Mutations in a minibinder against retinoid-binding protein 7

The target was retinoid-binding protein 7: MPADLSGTWNLLSSDNFEGYMLALGIDFATRKIAKLLKPQKVIEQNGDSFTIQTCSSLRNYLVKFKVGEEFEEDNKGLDNRKCTSLVTWENDKLTCVQRGEKKNRGWSHWIEGDQLHLEMFCEGQVCKQTFQRA

The starting binder was: SRAAIRRARKALREQEDLVELTKEVIAMGEEAARAGRPKYTPEFMESLRQQLRKSKVEAARMRRELERMERQ

All structures and changes in binding described here were computed, not measured in the laboratory.

1. The first candidate carried Phe44Tyr in the binder's second helix, where phenylalanine rested against target Leu58. With this mutation, the binder was predicted to bind better than the starting design. Tyr44 kept the Leu58 contact and also packed against target Thr30 and hydrogen-bonded to it. The added hydroxyl probably supplied a polar anchor without sacrificing the ring's packing. This became the running best.

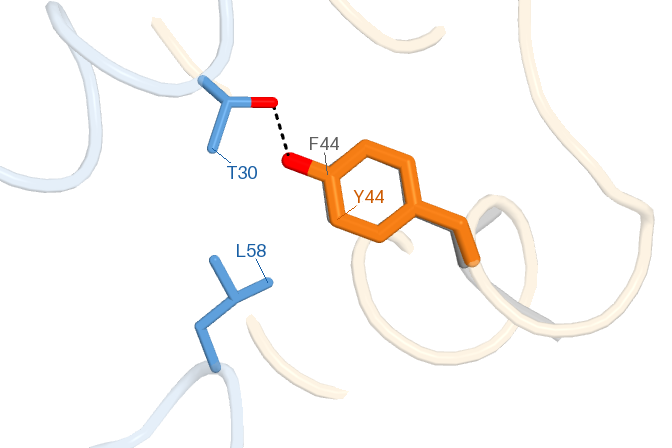
Phe44Tyr beside target Thr30 and Leu58, with the old side chain in gray, the new one in orange and target residues in blue. Dashes in these pictures mark polar contacts in a single prediction; some don't hold up in repeat predictions, and the text doesn't count them.

2. Tyr44Ala removed the ring and hydroxyl that met target Thr30 and Leu58. Predicted binding suffered greatly. The binder could not be placed reliably on the target, so no new contacts could be read, but a methyl group was presumably too short to reach either partner. Tyr44 stayed.

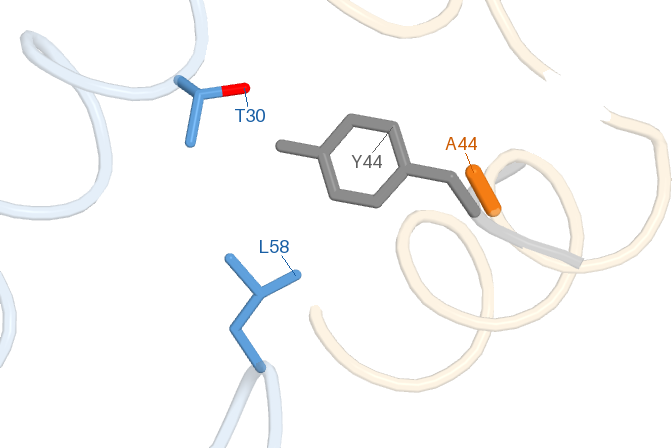
Tyr44Ala laid onto the earlier design's pose, with target Thr30 and Leu58.

3. Ser55Ala altered a second-helix serine that only grazed target Ser57. Against the target, this form was predicted to perform on a par with the running best. Ala55 made no lasting contact, while binder Ser47 gained a hydrogen bond to target Arg59. The Ser55 hydroxyl seemed to matter little in this design, and the mutation was not kept.

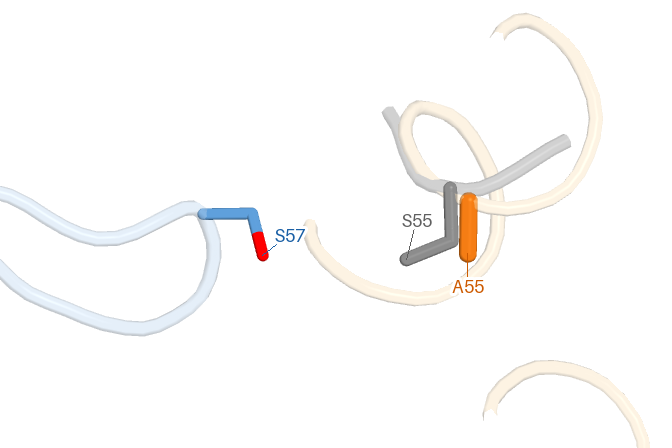
Ser55Ala beside target Ser57.

4. Leu48Tyr, Gln51Tyr and Lys54Glu came together in the second helix. Leu48 had brushed target Ile33 and Leu58, Gln51 had lain against target Ser57 and Leu58 with a hydrogen bond to the serine, and Lys54 had also touched Ser57. In the modelled complex, the variant bound far less favorably than the running best. No dependable arrangement emerged. Crowding by two new rings or the reversed charge could have been responsible, and all three mutations were dropped.

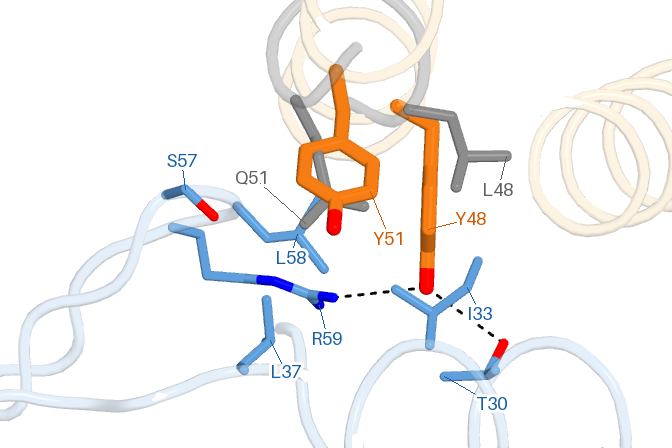
Gln51Tyr and Leu48Tyr among target Thr30, Ile33, Leu37, Ser57, Leu58 and Arg59.

5. Leu48Phe changed only the leucine that lightly touched target Ile33 and Leu58. With it, the binder was expected to bind worse than the running best. Phe48 packed against both residues and binder Ser47 gained a hydrogen bond to target Arg59, but binder Tyr44 lost its hydrogen bond and packing with target Thr30. The larger ring apparently won its contacts at a neighbor's expense, and Leu48 stayed.

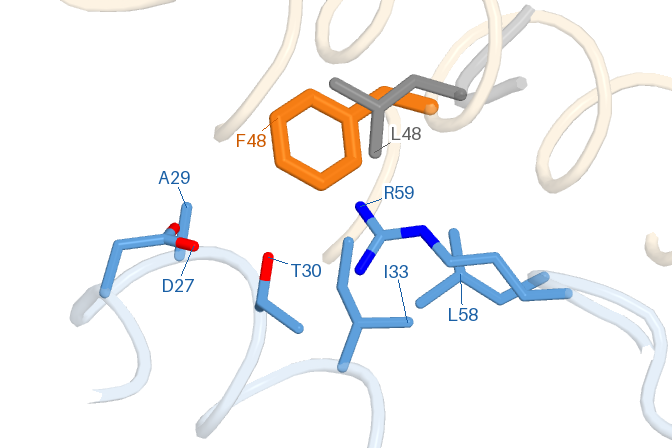
Leu48Phe among target Asp27, Ala29, Thr30, Ile33, Leu58 and Arg59.

6. Leu21Val shortened a first-helix side chain that lay against Lys32 and Ile33 on a target helix. Predicted binding improved. Val21 held both contacts and added target Leu36, while binder Glu24 formed a salt bridge with target Lys32. The more compact side chain may have let the two helices settle together more snugly. This candidate, which also carried Tyr44, became the running best.

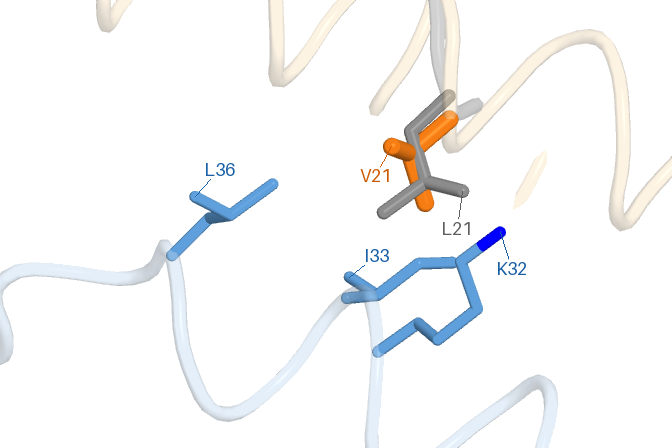
Leu21Val beside target Lys32, Ile33 and Leu36.

7. Lys54Arg replaced a lysine that by now both touched target Ser57 and hydrogen-bonded to its backbone. The arginine form performed about as well as the running best in the prediction. Arg54 made the same contacts, suggesting that either long, positively charged donor could serve in this setting. The running best kept its lysine.

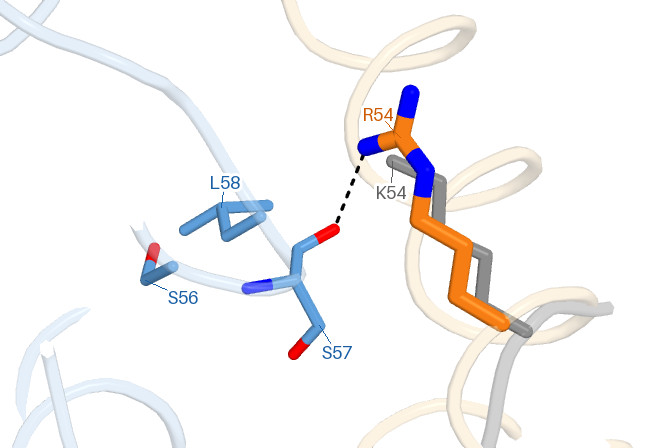
Lys54Arg beside target Ser56, Ser57 and Leu58.

8. Tyr40Lys fell in the binder's loop, where tyrosine leaned on target Asp27 and hydrogen-bonded to it. In the computed complex, the variant bound less favorably than the running best. Lys40 formed a salt bridge with Asp27 but did not pack against it, and binder Tyr44 lost contact with target Leu58. A flexible charge pair, competing with water, was probably a poor substitute for the ring and its hydroxyl. Tyr40 was retained.

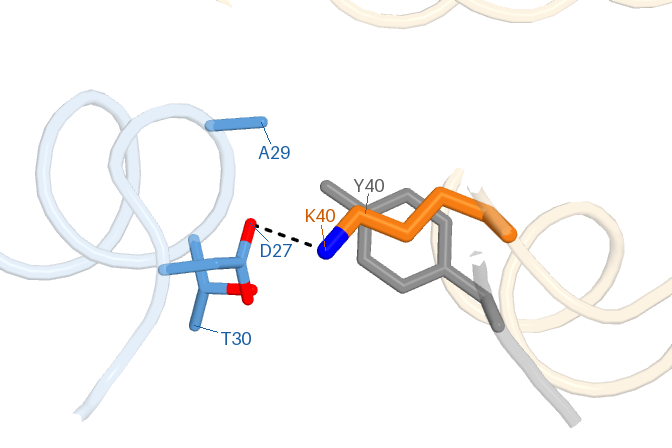
Tyr40Lys beside target Asp27, Ala29 and Thr30.

9. Glu24Met removed the first-helix charge that paired with target Lys32. With this mutation, the binder was predicted to bind about equally well. Met24 found no steady partner on the target, so the salt bridge appeared dispensable and was unlikely to be the main benefit of Leu21Val. The mutation was not carried forward.

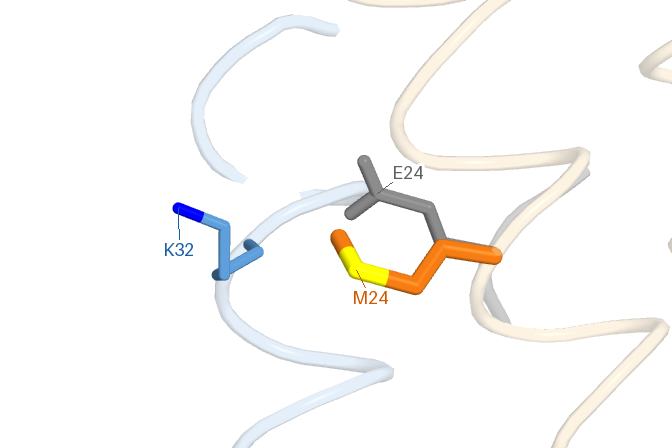
Glu24Met beside target Lys32.

10. Leu18Arg changed a first-helix leucine that nestled against target Leu36 and Leu37. Computed binding suffered severely. The binder's position became too uncertain to assign contacts. A charged group presumably could not shed its water to lie against two leucines, and Leu18 stayed.

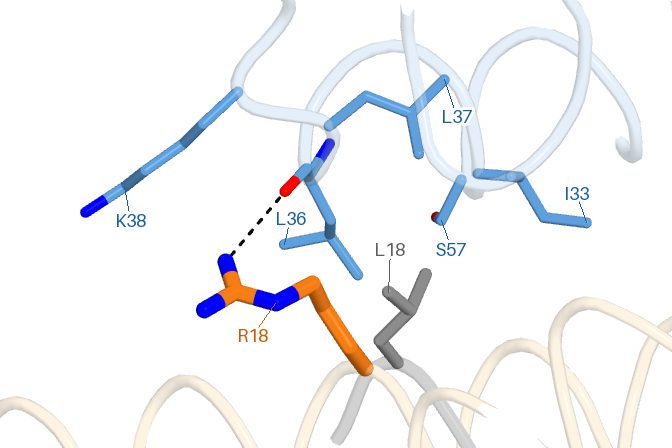
Leu18Arg among target Ile33, Leu36, Leu37, Lys38 and Ser57.

11. Leu18Ile offered target Leu36 and Leu37 an isomer of the leucine they had touched. This form was predicted to perform far worse than the running best. Ile18 still met both residues, but binder Lys54 lost its hydrogen bond to the backbone of target Ser57. Branching nearer the main chain may have shifted the binder's seating, although the contacts hardly explained so large a loss. The candidate was set aside.

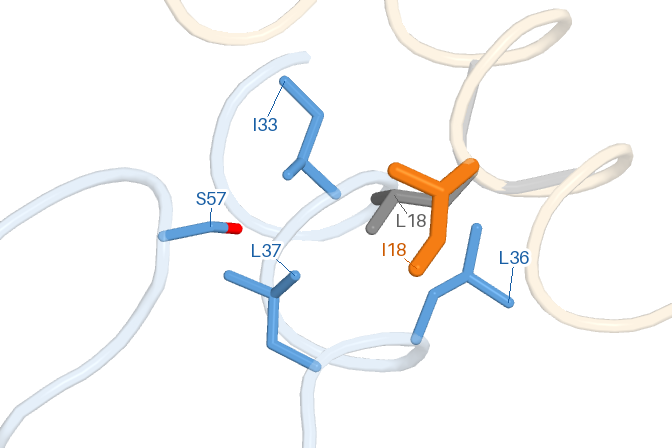
Leu18Ile among target Ile33, Leu36, Leu37 and Ser57.

12. Leu18Phe, Val21Pro and Met28Leu were combined in the first helix. Leu18 had touched target Leu36 and Leu37, Val21 had met target Lys32, Ile33 and Leu36, and Met28 had rested on target Ala29. In the modelled complex, the variant bound far less favorably than the running best. Phe18 kept both partners, Pro21 kept only Lys32, and Leu28 met target Asp27 instead. Binder Ser47 and Leu48 gained contacts with target Leu58, but binder Tyr44 lost its hydrogen bond to target Thr30, and binder Gln51 lost part of its hold on target Ser57 and Leu58. Proline may have distorted the helix, though its effect was not isolated. None of the mutations was kept.

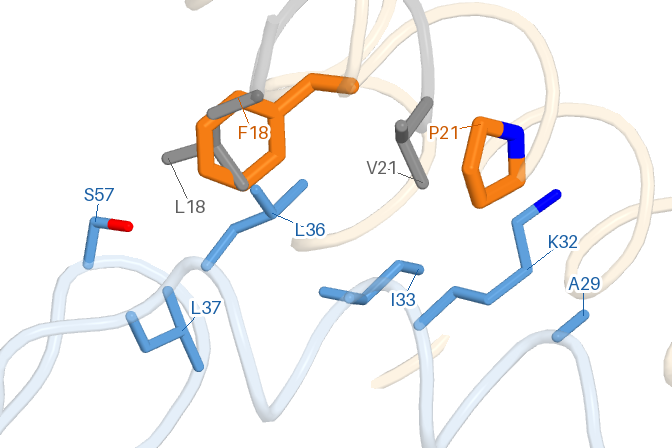
Leu18Phe and Val21Pro among target Ala29, Lys32, Ile33, Leu36, Leu37 and Ser57.

13. Ser47Val, Gln51Gly and Lys54Arg were combined in the second helix. Ser47 had skimmed target Leu58 and Arg59. Gln51 had packed against target Ser57 and Leu58, hydrogen-bonding to the former and to the latter's backbone, while Lys54 had touched Ser57 and bonded to its backbone. With all three mutations, the binder was predicted to bind better. Val47 packed against Leu58 and Arg59, Gly51 made only faint contact, and Arg54 kept the lysine's contacts while adding a hydrogen bond to the Leu58 backbone. Binder Ser55 gained a hydrogen bond to Ser57, although binder Tyr44 left Leu58. Removing the glutamine side chain may have let its neighbors approach the target loop, but no single mutation could be credited. All three entered the running best.

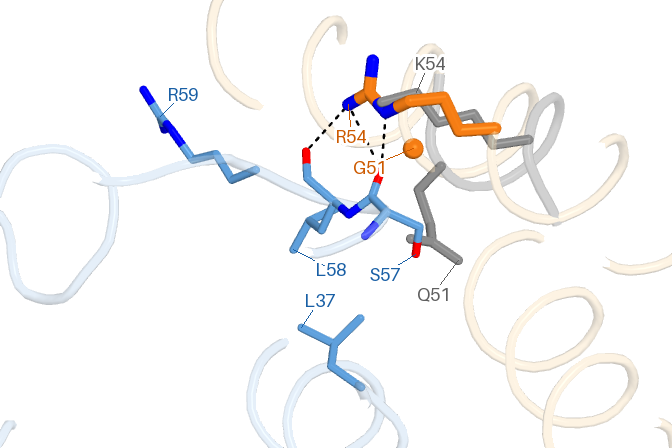
Gln51Gly and Lys54Arg among target Leu37, Ser57, Leu58 and Arg59.

14. Leu18Met put an unbranched chain in place of the leucine against target Leu36 and Leu37. Predicted binding suffered greatly. Met18 reached both residues, yet target Ser57 lost its packing with binder Arg54 and its hydrogen bond with binder Ser55. As with isoleucine, a change of shape here seemed to disturb the other helix's contacts. Leu18 was retained.

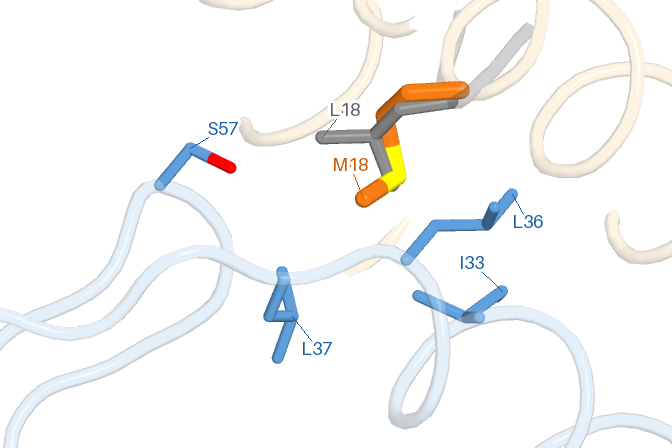
Leu18Met among target Ile33, Leu36, Leu37 and Ser57.

15. Val25Ile, Lys39Asn and Ser55Tyr spanned the binder's first helix, loop and second helix. Val25 had sat against target Ala29 and Ile33, Lys39 had grazed target Asp27, and Ser55 had hydrogen-bonded to target Ser57. This form was computed to perform far worse than the running best. Ile25 kept both partners, Asn39 had no stable contact, and Tyr55 kept the hydrogen bond while packing against target Leu37 and Ser57. However, binder Val21 and Tyr40 lost their packing with Ile33 and Asp27, respectively, and binder Arg54 lost its bond to the backbone of target Leu58. Added bulk may have wedged the surfaces apart, but the responsible mutation could not be identified, and all were dropped.

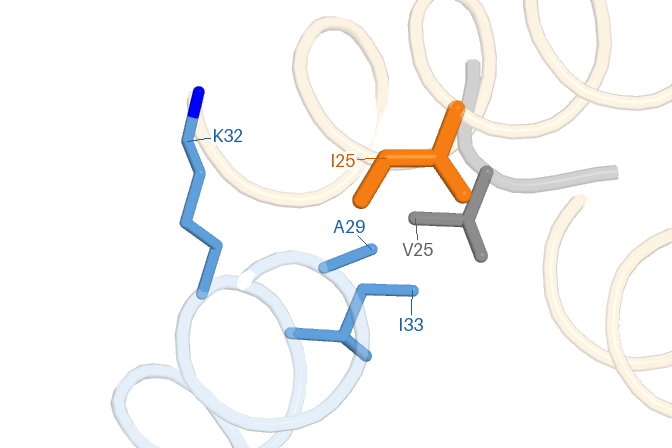
Val25Ile beside target Ala29, Lys32 and Ile33.

16. Val47Trp enlarged the side chain lying against target Leu58 and Arg59. In the modelled complex, the variant bound much less favorably than the running best. Trp47 touched the same residues, while binder Arg54 no longer packed against target Ser57. The indole may have held the helix away from the target loop, though the contacts explained little of the decline. Val47 stayed.

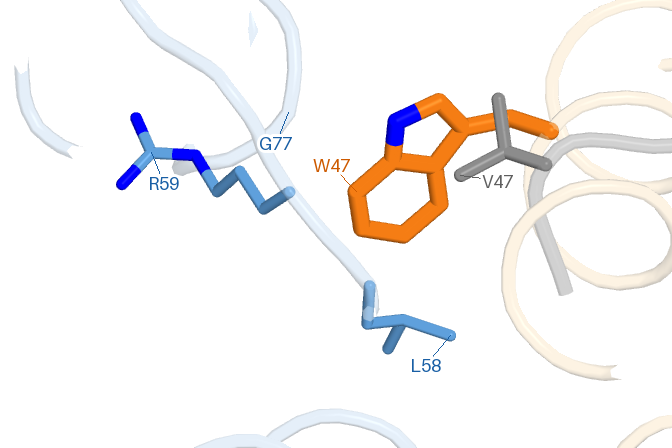
Val47Trp beside target Leu58, Arg59 and Gly77.

17. Leu48Tyr, this time alone, replaced the leucine in glancing contact with target Ile33 and Leu58. With it, the binder was predicted to bind far worse. Tyr48 packed against Ile33 and hydrogen-bonded to target Thr30, while binder Tyr44 gave up Thr30 for a bond to target Asn80. Like phenylalanine at position 48, the new ring appeared to displace Tyr44, and it was not kept.

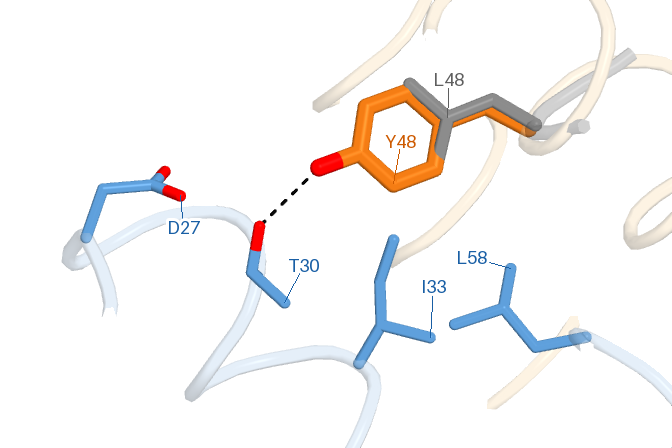
Leu48Tyr among target Asp27, Thr30, Ile33 and Leu58.

The best design overall was candidate 13, which carried Leu21Val, Phe44Tyr, Ser47Val, Gln51Gly and Lys54Arg. It was predicted to bind far better than the starting design, with a confidently modelled interface.

Its sequence was: SRAAIRRARKALREQEDLVEVTKEVIAMGEEAARAGRPKYTPEYMEVLRQGLRRSKVEAARMRRELERMERQ

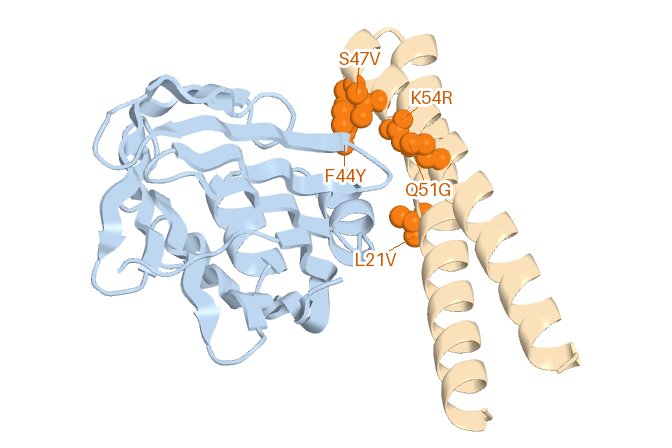
The whole final complex, with the target in pale blue, the binder in pale orange and the side chains that differ from the start as orange spheres.

Along the binder's first helix, the predictions favored closely fitted aliphatic side chains, with Leu18, Val21 and Val25 covering the target surface from Ala29 to Leu37. Position 18 appeared to need leucine's particular shape, since even isoleucine and methionine fared far worse, while position 21 preferred valine to leucine. Binder Glu14 and Glu24 paired with target Lys38 and Lys32, respectively, although the first pairing was never tested and the second seemed optional.

Elsewhere, the predictions favored tyrosines at binder positions 40 and 44, hydrogen-bonded to target Asp27 and Thr30. Opposite target Ser57, Leu58 and Arg59, they favored Val47, Gly51 and Arg54 as a set, providing a small hydrophobic contact, free space and a long donor to the target backbone, with binder Ser55 adding a hydrogen bond. They argued against alanine at 44, lysine at 40, arginine at 18 and aromatic rings at 47 or 48, where extra bulk came with the loss of contacts made by neighboring residues.